The target was a bacterial pseudouridine-5-phosphate glycosidase.

Target sequence: MVIAAMAGIRIFATGGIGGVHRGAETSFDVSADLQELAQTSVAVVCAGAKSILDLRLTMEYLETHGVPVIGYQTDRLPAFFTRRSVVPVNYRLDSTAEMARVLHAKWAMGLQGGVVIANPIPQEFAMPEMEIDAAIGEALEDAQRQGIGGKETTPFLLSRVNALTGGNSLTANIALVLNNARLASGVARELAALA

Starting minibinder: MSRLERLWRQIWEVVIEEVGVDDDGDARLAVRAKGSNTIHYFRNSEDADGNAFFTFLAEVEVDN

This is the structural model for those sequences.
């Protein structure tokens, strides 16, 4: 994938890294993207890993491949719909200016590999993990009872989880992606100012 | 409802593949749903009060 970026620095944003639902391969491909992160000068802004994943395994993979995880105003890895998990991040920075200076220094020194910027979902949209896990569990049971499979699985689960949470999970998902887009934009503006 | 929000409501897996800055200092974002051949370009700007907003710029079809 070819990305045109200011000053040769590439910034991505997504909802969450390792967004593989149980039995699905349709989200951000964690292996392929993590290997690309290890080999390219890219920063990925995300709300952590999706709650259906093993957060410790995700951090171990990143550490093994030399990809630092920097928490934006947090010392704990966010878990998508929740702001904090028990898993610590490698580093914490509290401003886009600090973030930009670290990225600029890394790539000016010629250090290969990417960075994950973990940006917690905004407080007002955060959901209890137990509520989300329960809604996902019920949605999976409904899909099985109705014979929902294949390509229809993800849209069905999204609709059912959103209904089971009173519209909150869709709202939260939209909010966290927009929040990541705003942070990525701020970091990009600060990086441009350093050039 | 912004065009970016409408895109996200229709497509669960949206990736912001690139964030750049133009000569006016505004962020430019390339947004694509996973598996789509269409890139949606947005600009992120701030109003006088510091509130961020997104403006749709273009859709571009790309080769795989």
């Amino acid at each position: 994938m070819v990305i045109a970026a200011m000053a040769g620095i590439r910034i991505f944003a997504t909802g969450g890294i390792g967004g593989v639902h149980r039995g699905a391969e349709t989200s951000f491909d964690v292996s392929a993207d993590l290997q690309e992160l290890a080999q390219t000068s890219v920063a990925v802004v995300c709300a952590g890993a999706k709650s259906i994943l093993d957060l410790r395994l995700t951090m171990e993979y990143l550490e093994t491949h030399g990809v630092p995880v920097i928490g934006y105003q947090t010392d704990r890895l966010p878990a998508f719909f929740t702001r904090r998990s028990v898993v610590p991040v490698n580093y914490r920075l509290d401003s886009t200016a600090e973030m930009a200076r670290v990225l600029h220094a890394k790539w000016a020194m010629g250090l290969q590999g990417g960075v994950v910027i973990a940006n917690p979902i905004p407080q007002e949209f955060a959901m209890p993990e137990m509520e989300i896990d329960a809604a996902i569990g019920e949605a999976l049971e409904d899909a099985q009872r109705q014979g929902i499979g294949g390509k229809e699985t993800t849209p069905f689960l999204l609709s059912r989880v959103n209904a089971l949470t009173g519209g909150n999970s869709l709202t939260a998902n939209i909010a966290l992606v927009l929040n990541n887009a705003r942070l990525a934009s701020g970091v990009a503006r600060e990086l441009a100012a350093l050039a | 409802m912004s065009r970016l929000e409408r895109l996200w409501r229709q497509i669960w897996e949206v990736v912001i593949e690139e964030v750049g800055v133009d000569d006016d200092g505004d962020a430019r974002l390339a947004v694509r749903a996973k598996g789509s051949n269409t890139i949606h370009y947005f600009r992120n700007s701030e109003d006088a009060d510091g509130n961020a907003f997104f403006t749709f710029l273009a859709e571009v079809e790309v080769d795989n």

All structures described here, and every gain, loss or neutral effect, were computed rather than measured.

## Variant 1: Glu5→Ala

The starting design, the first reference, had no reliable placement on the target, so the partners of Glu5 in its helix were unknown. With Glu5→Ala, the complex was predicted to be less stable. The variant could not be placed reliably either, and was dropped.

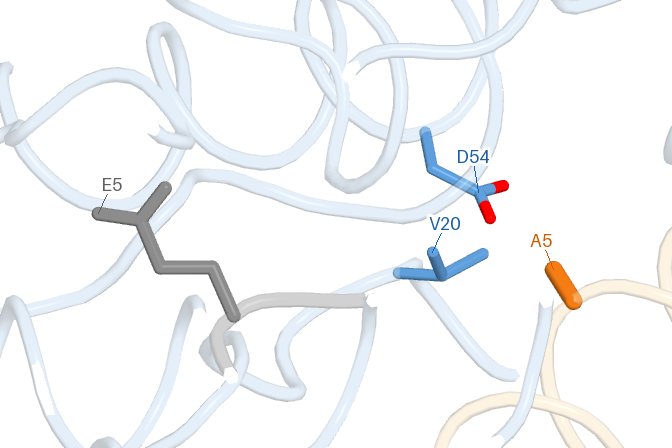
Glu5→Ala with the old binder overlaid on the new pose, showing the old side chain in gray, the new in orange, and target Val20 and Asp54 in blue. Here and below, any dashes link polar atoms that lie close in one sampled model; a bond that most other predictions lack is treated as absent in the text.

## Variant 2: Trp12→Gly

Binder Trp12 sat in the loop after the helix, with no assignable contacts. The Trp12→Gly variant was predicted to bind worse. Its position remained uncertain, leaving the decline unexplained.

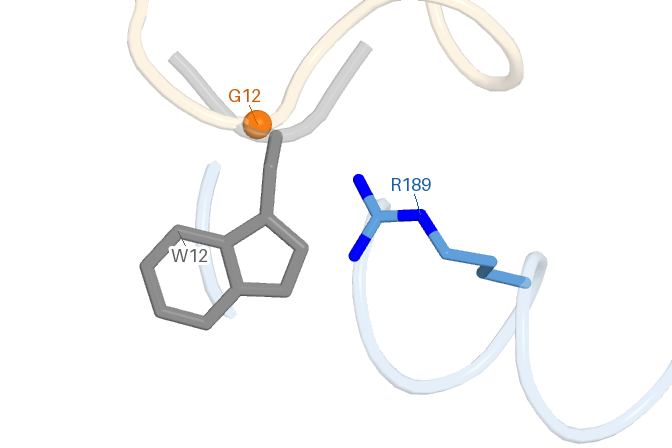
Overlay of Trp12→Gly near target Arg189.

## Variant 3: Ala52→Glu

Ala52→Glu added a negative charge to the binder's fourth strand, where alanine had no established partner. The computed call was that binding went down. No dependable pose emerged to show why.

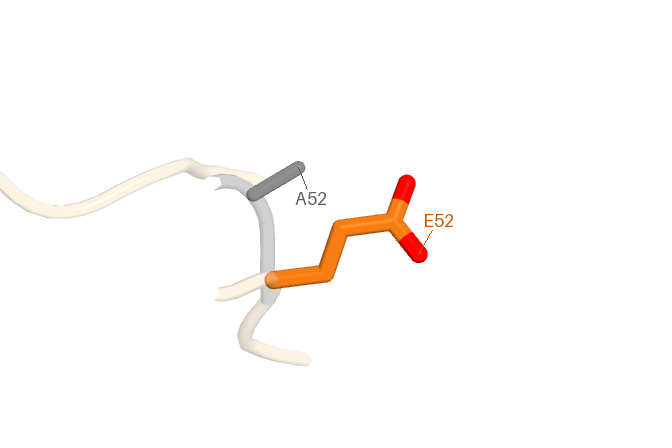
Overlay of Ala52→Glu, with no target residue close enough to draw.

## Variant 4: Gly25→Asn

Gly25, in the binder's second strand, also had unknown contacts. Gly25→Asn rendered the binder less potent in predicted binding. Glycine allows unusual backbone angles, but the unsettled model could not show whether that mattered.

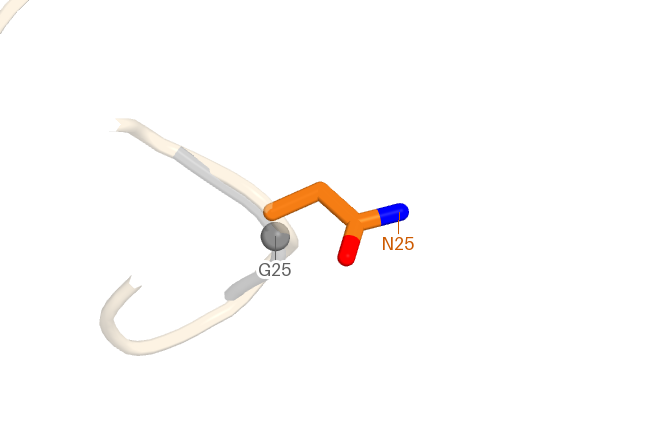
Overlay of Gly25→Asn, with no target residue in range.

## Variant 5: Glu5→Phe

Glu5→Phe put an aromatic ring on the binder's helix in place of an acid with undefined partners. The resulting complex was expected to be less stable. As with alanine here, there were no trustworthy contacts to interpret.

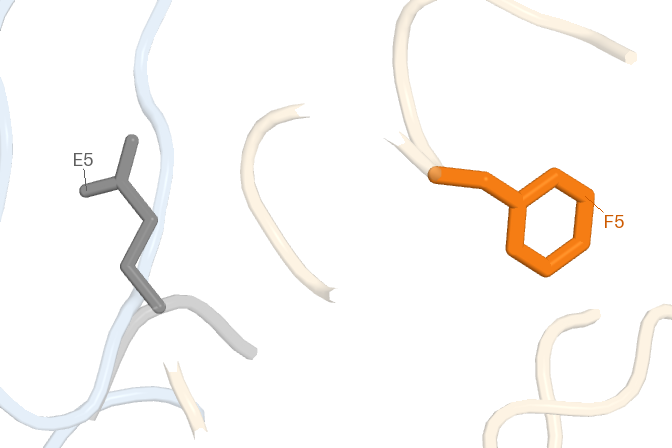
Overlay of Glu5→Phe, with no target residue nearby.

## Variant 6: Phe54→Tyr

Phe54→Tyr added a hydroxyl to a ring in the binder's fourth strand, whose target neighbors were unresolved. This variant bound worse in the prediction. It too lacked a clear binding mode.

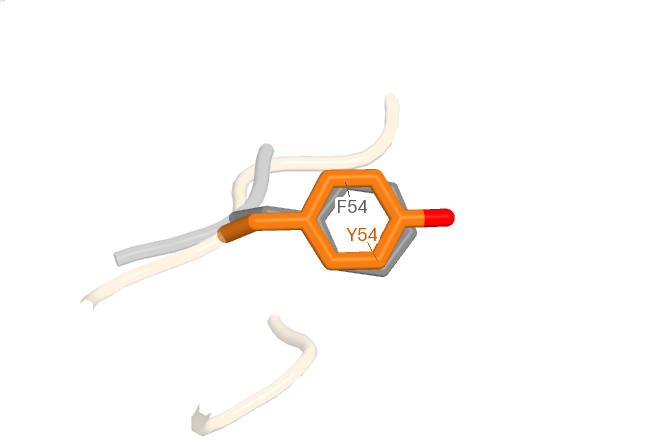
Overlay of Phe54→Tyr, with no target residue near enough to show.

## Variant 7: Glu13→Asp

Glu13→Asp shortened an acidic side chain in the binder's loop, again with no known partner. Predicted binding went down. The pose stayed too uncertain to offer a reason, and the starting design remained the reference.

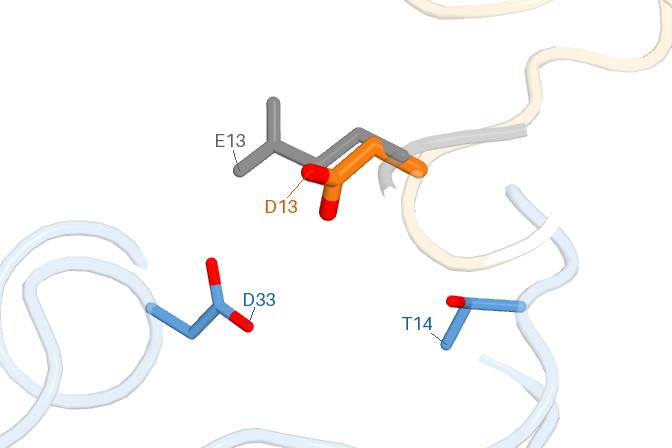
Overlay of Glu13→Asp near target Thr14 and Asp33.

## Variant 8: Glu18→Val

Glu18, in the binder's first strand, had no contacts that could be trusted. Glu18→Val rendered the binder far more potent in predicted binding.

The complex now took a defined pose. Val18 formed a backbone-to-backbone hydrogen bond with target Ile11 and nestled against target Ile11, Ala184 and Ala188. Valine favors strand geometry and is easily buried, so it probably suited a nonpolar patch where glutamate would have had to shed water without a compensating charge. This variant became the reference.

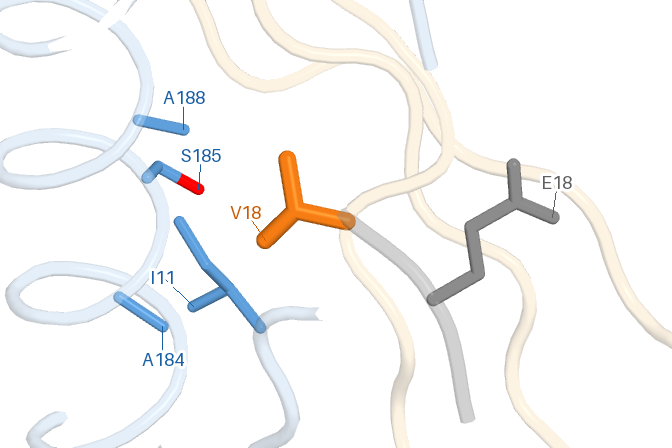
Overlay of Glu18→Val among target Ile11, Ala184, Ser185 and Ala188.

## Variant 9: Ala27→Gly

Ala27, in the binder's second strand, rested against target Ser185. With Ala27→Gly, the modelled complex was far less stable. The defined pose disappeared. Removing the methyl group may have both left a gap and loosened the strand, and alanine was kept.

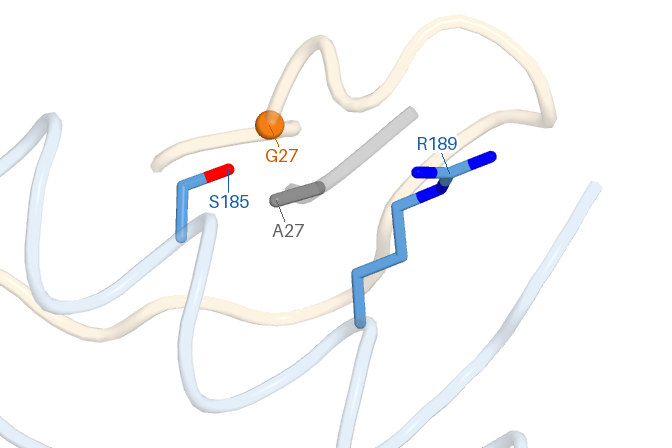
Ala27→Gly beside target Ser185 and Arg189.

## Variant 10: Trp12→Val

In the reference, binder Trp12 lay across target Leu158, Ser159, Asn162 and Leu170. The Trp12→Val variant was predicted to bind worse. Valine only grazed target Asn173, and the salt bridge between binder Glu17 and target Arg10 was lost. The cause may have been reduced packing in this setting, or a branched residue sitting awkwardly in the loop. Tryptophan stayed.

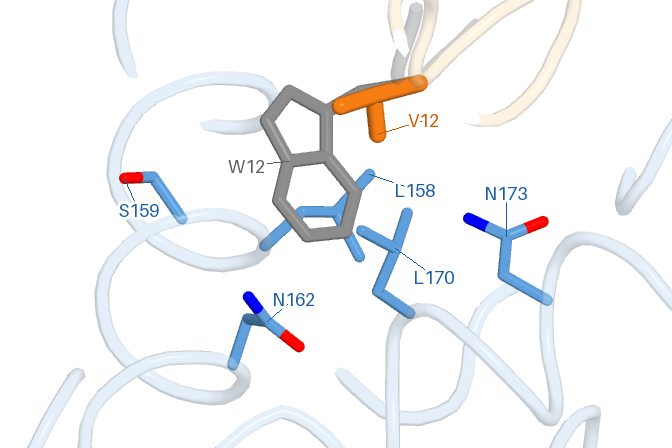
Trp12→Val with target Leu158, Ser159, Asn162, Leu170 and Asn173.

## Variant 11: Asn44→Ser

Asn44, in the binder's third strand, touched target Ser185 and hydrogen-bonded to target Arg189. The call for Asn44→Ser was that predicted binding stayed flat. Serine hydrogen-bonded to Ser185 instead, while binder Val18 gained contact with target Met6. The gains plausibly offset the losses, and the reference was unchanged.

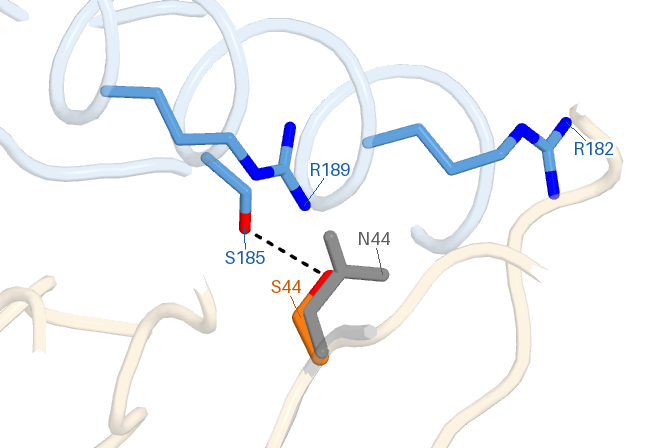
Asn44→Ser near target Arg182, Ser185 and Arg189.

## Variant 12: Phe54→Ser

Binder Phe54 covered Leu178, Ala181 and Arg182 on a target helix. Phe54→Ser weakened predicted binding. Serine made no lasting contact, probably being too small and polar to cover that surface, so the ring was retained. Tyrosine's earlier decline, though in a design with no clear pose, suggested that size alone was not enough.

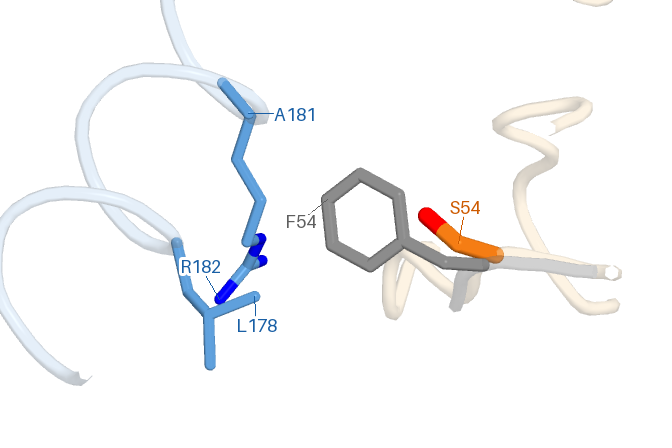
Phe54→Ser facing target Leu178, Ala181 and Arg182.

## Variant 13: His40→Tyr

His40, in the binder's third strand, had no persistent contact with the target. With His40→Tyr, the complex was expected to be about as stable as before. Tyrosine found no partner either, consistent with a position outside the interface, and was not carried forward.

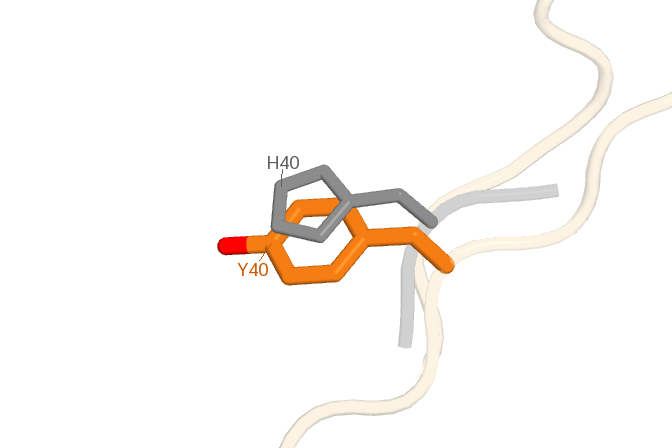
His40→Tyr, with no target residue close enough to draw.

## Variant 14: Trp8→Leu

Trp8, in the binder's helix, leaned on target Ile174 and Val177. The Trp8→Leu variant was predicted to bind far better.

Leucine kept both contacts and added target Leu178, while binder Glu13 came against target Thr154. A smaller side chain thus reached more of the patch, perhaps because leucine fitted among these aliphatic residues better than a broad, rigid indole. This variant, carrying Leu8 and Val18, became the reference.

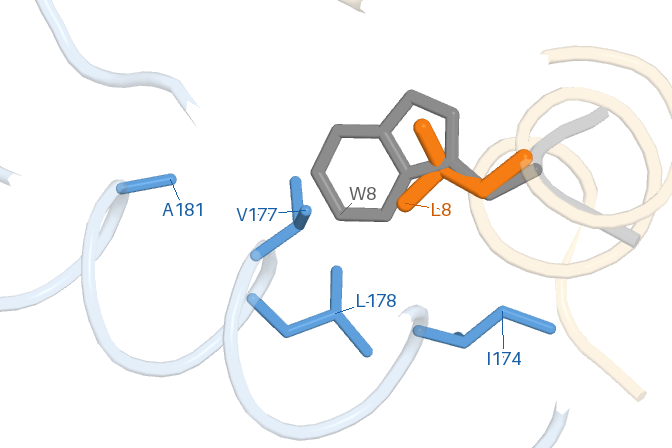
Trp8→Leu against target Ile174, Val177, Leu178 and Ala181.

## Variant 15: Arg28→Phe

Arg28, in the binder's second strand, lay against target Met1. For Arg28→Phe, computed binding was essentially flat. Phenylalanine touched the same methionine, suggesting that a ring and arginine's hydrocarbon stem served about equally. Arginine was kept.

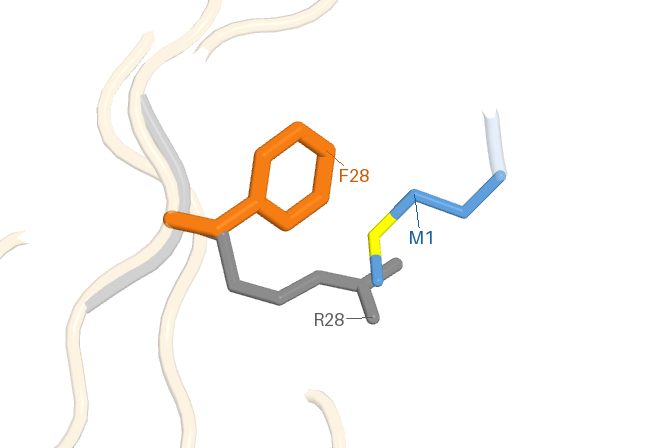
Arg28→Phe beside target Met1.

## Variant 16: Trp12→Gly with Leu8 and Val18

Binder Trp12 now contacted target Leu158, Ser159, Asn162, Leu170 and Asn173. Trp12→Gly left the binder neither more nor less potent in predicted binding.

Glycine held no steady contact, and binder Glu13 no longer packed against target Thr154, so the contacts did not explain this tolerance. Glycine and valine had both fared worse in earlier references, suggesting that the value of this side chain depended on the rest of the binder. The reference kept Trp12.

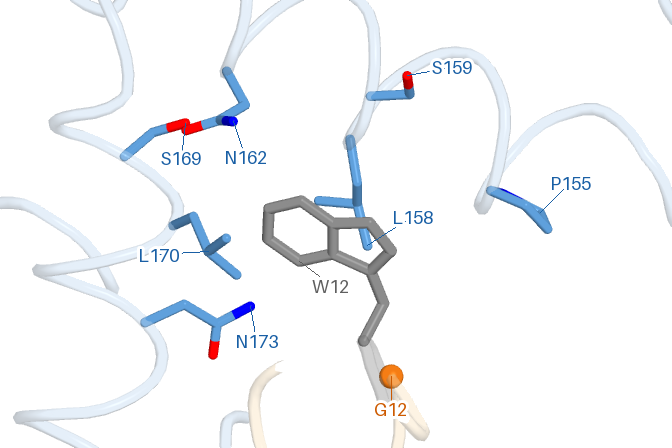
Trp12→Gly with target residues including Leu158, Ser159, Asn162, Leu170 and Asn173.

## Variant 17: Leu29→Tyr

Leu29, in the binder's second strand, only brushed target Ala181 and Ser185. With Leu29→Tyr, the complex was predicted to be less stable.

Tyrosine pressed against both residues and hydrogen-bonded to Ser185 and the Ala181 backbone. Elsewhere, however, binder Glu5, Val18 and Val21 lost their packing against target Leu178, Ile11 and Ala192, respectively. The larger ring may have propped the surfaces apart, costing more than its local bonds supplied. Leucine stayed.

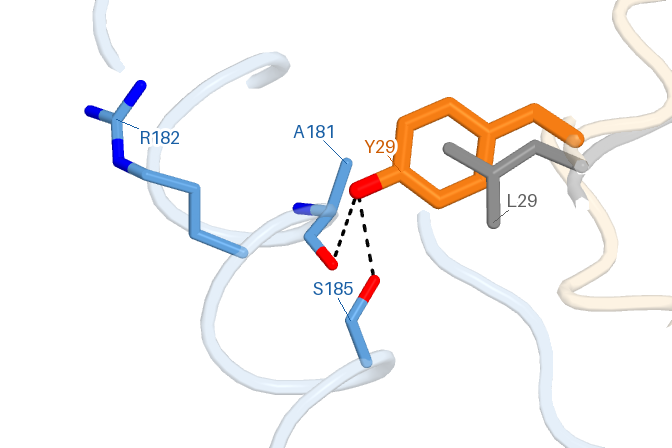
Leu29→Tyr near target Ala181, Arg182 and Ser185.

## The final design

The best design was variant 14, combining Glu18→Val and Trp8→Leu. It was predicted to bind far better than the start, through a confidently modelled interface.

Final sequence: MSRLERLLRQIWEVVIEVVGVDDDGDARLAVRAKGSNTIHYFRNSEDADGNAFFTFLAEVEVDN

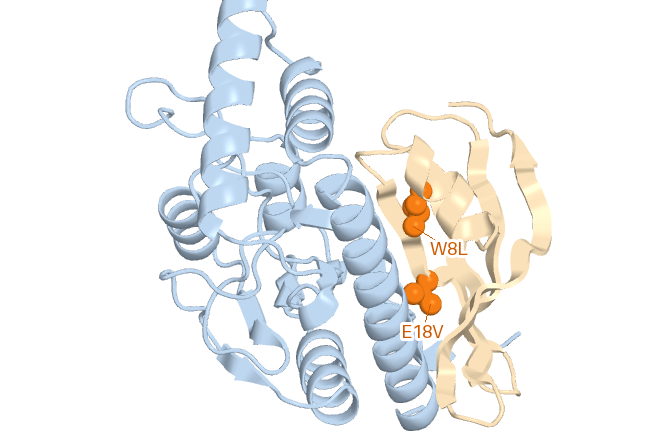
The final complex, with the target pale blue, the binder pale orange, and side chains that differ from the start as orange spheres.

## What this target wants from a binder

The predictions favored a binder strand paired with the target's own, through backbone hydrogen bonds from binder Ile16 to target Ala13 and from binder Val18 to target Ile11. Position 18 did far better with a compact, nonpolar side chain than with an acid.

They also favored well-sized hydrophobic residues along the target's helical surface from Ile174 to Ala192: leucine rather than tryptophan at binder position 8, alanine at 27 and phenylalanine at 54. Salt bridges joined binder Glu13, Glu17 and Lys34 to target Lys50, Arg10 and Asp33, respectively, though their individual worth was not established. Binder positions 28, 40 and 44 tolerated the substitutions tried, and position 12 accepted glycine in the final background.

The models disfavored trimming binder Ala27 to glycine or Phe54 to serine, placing valine at 12, and enlarging Leu29 to tyrosine. Overall, they appeared to reward a fit across the whole surface more than extra contacts at any one position.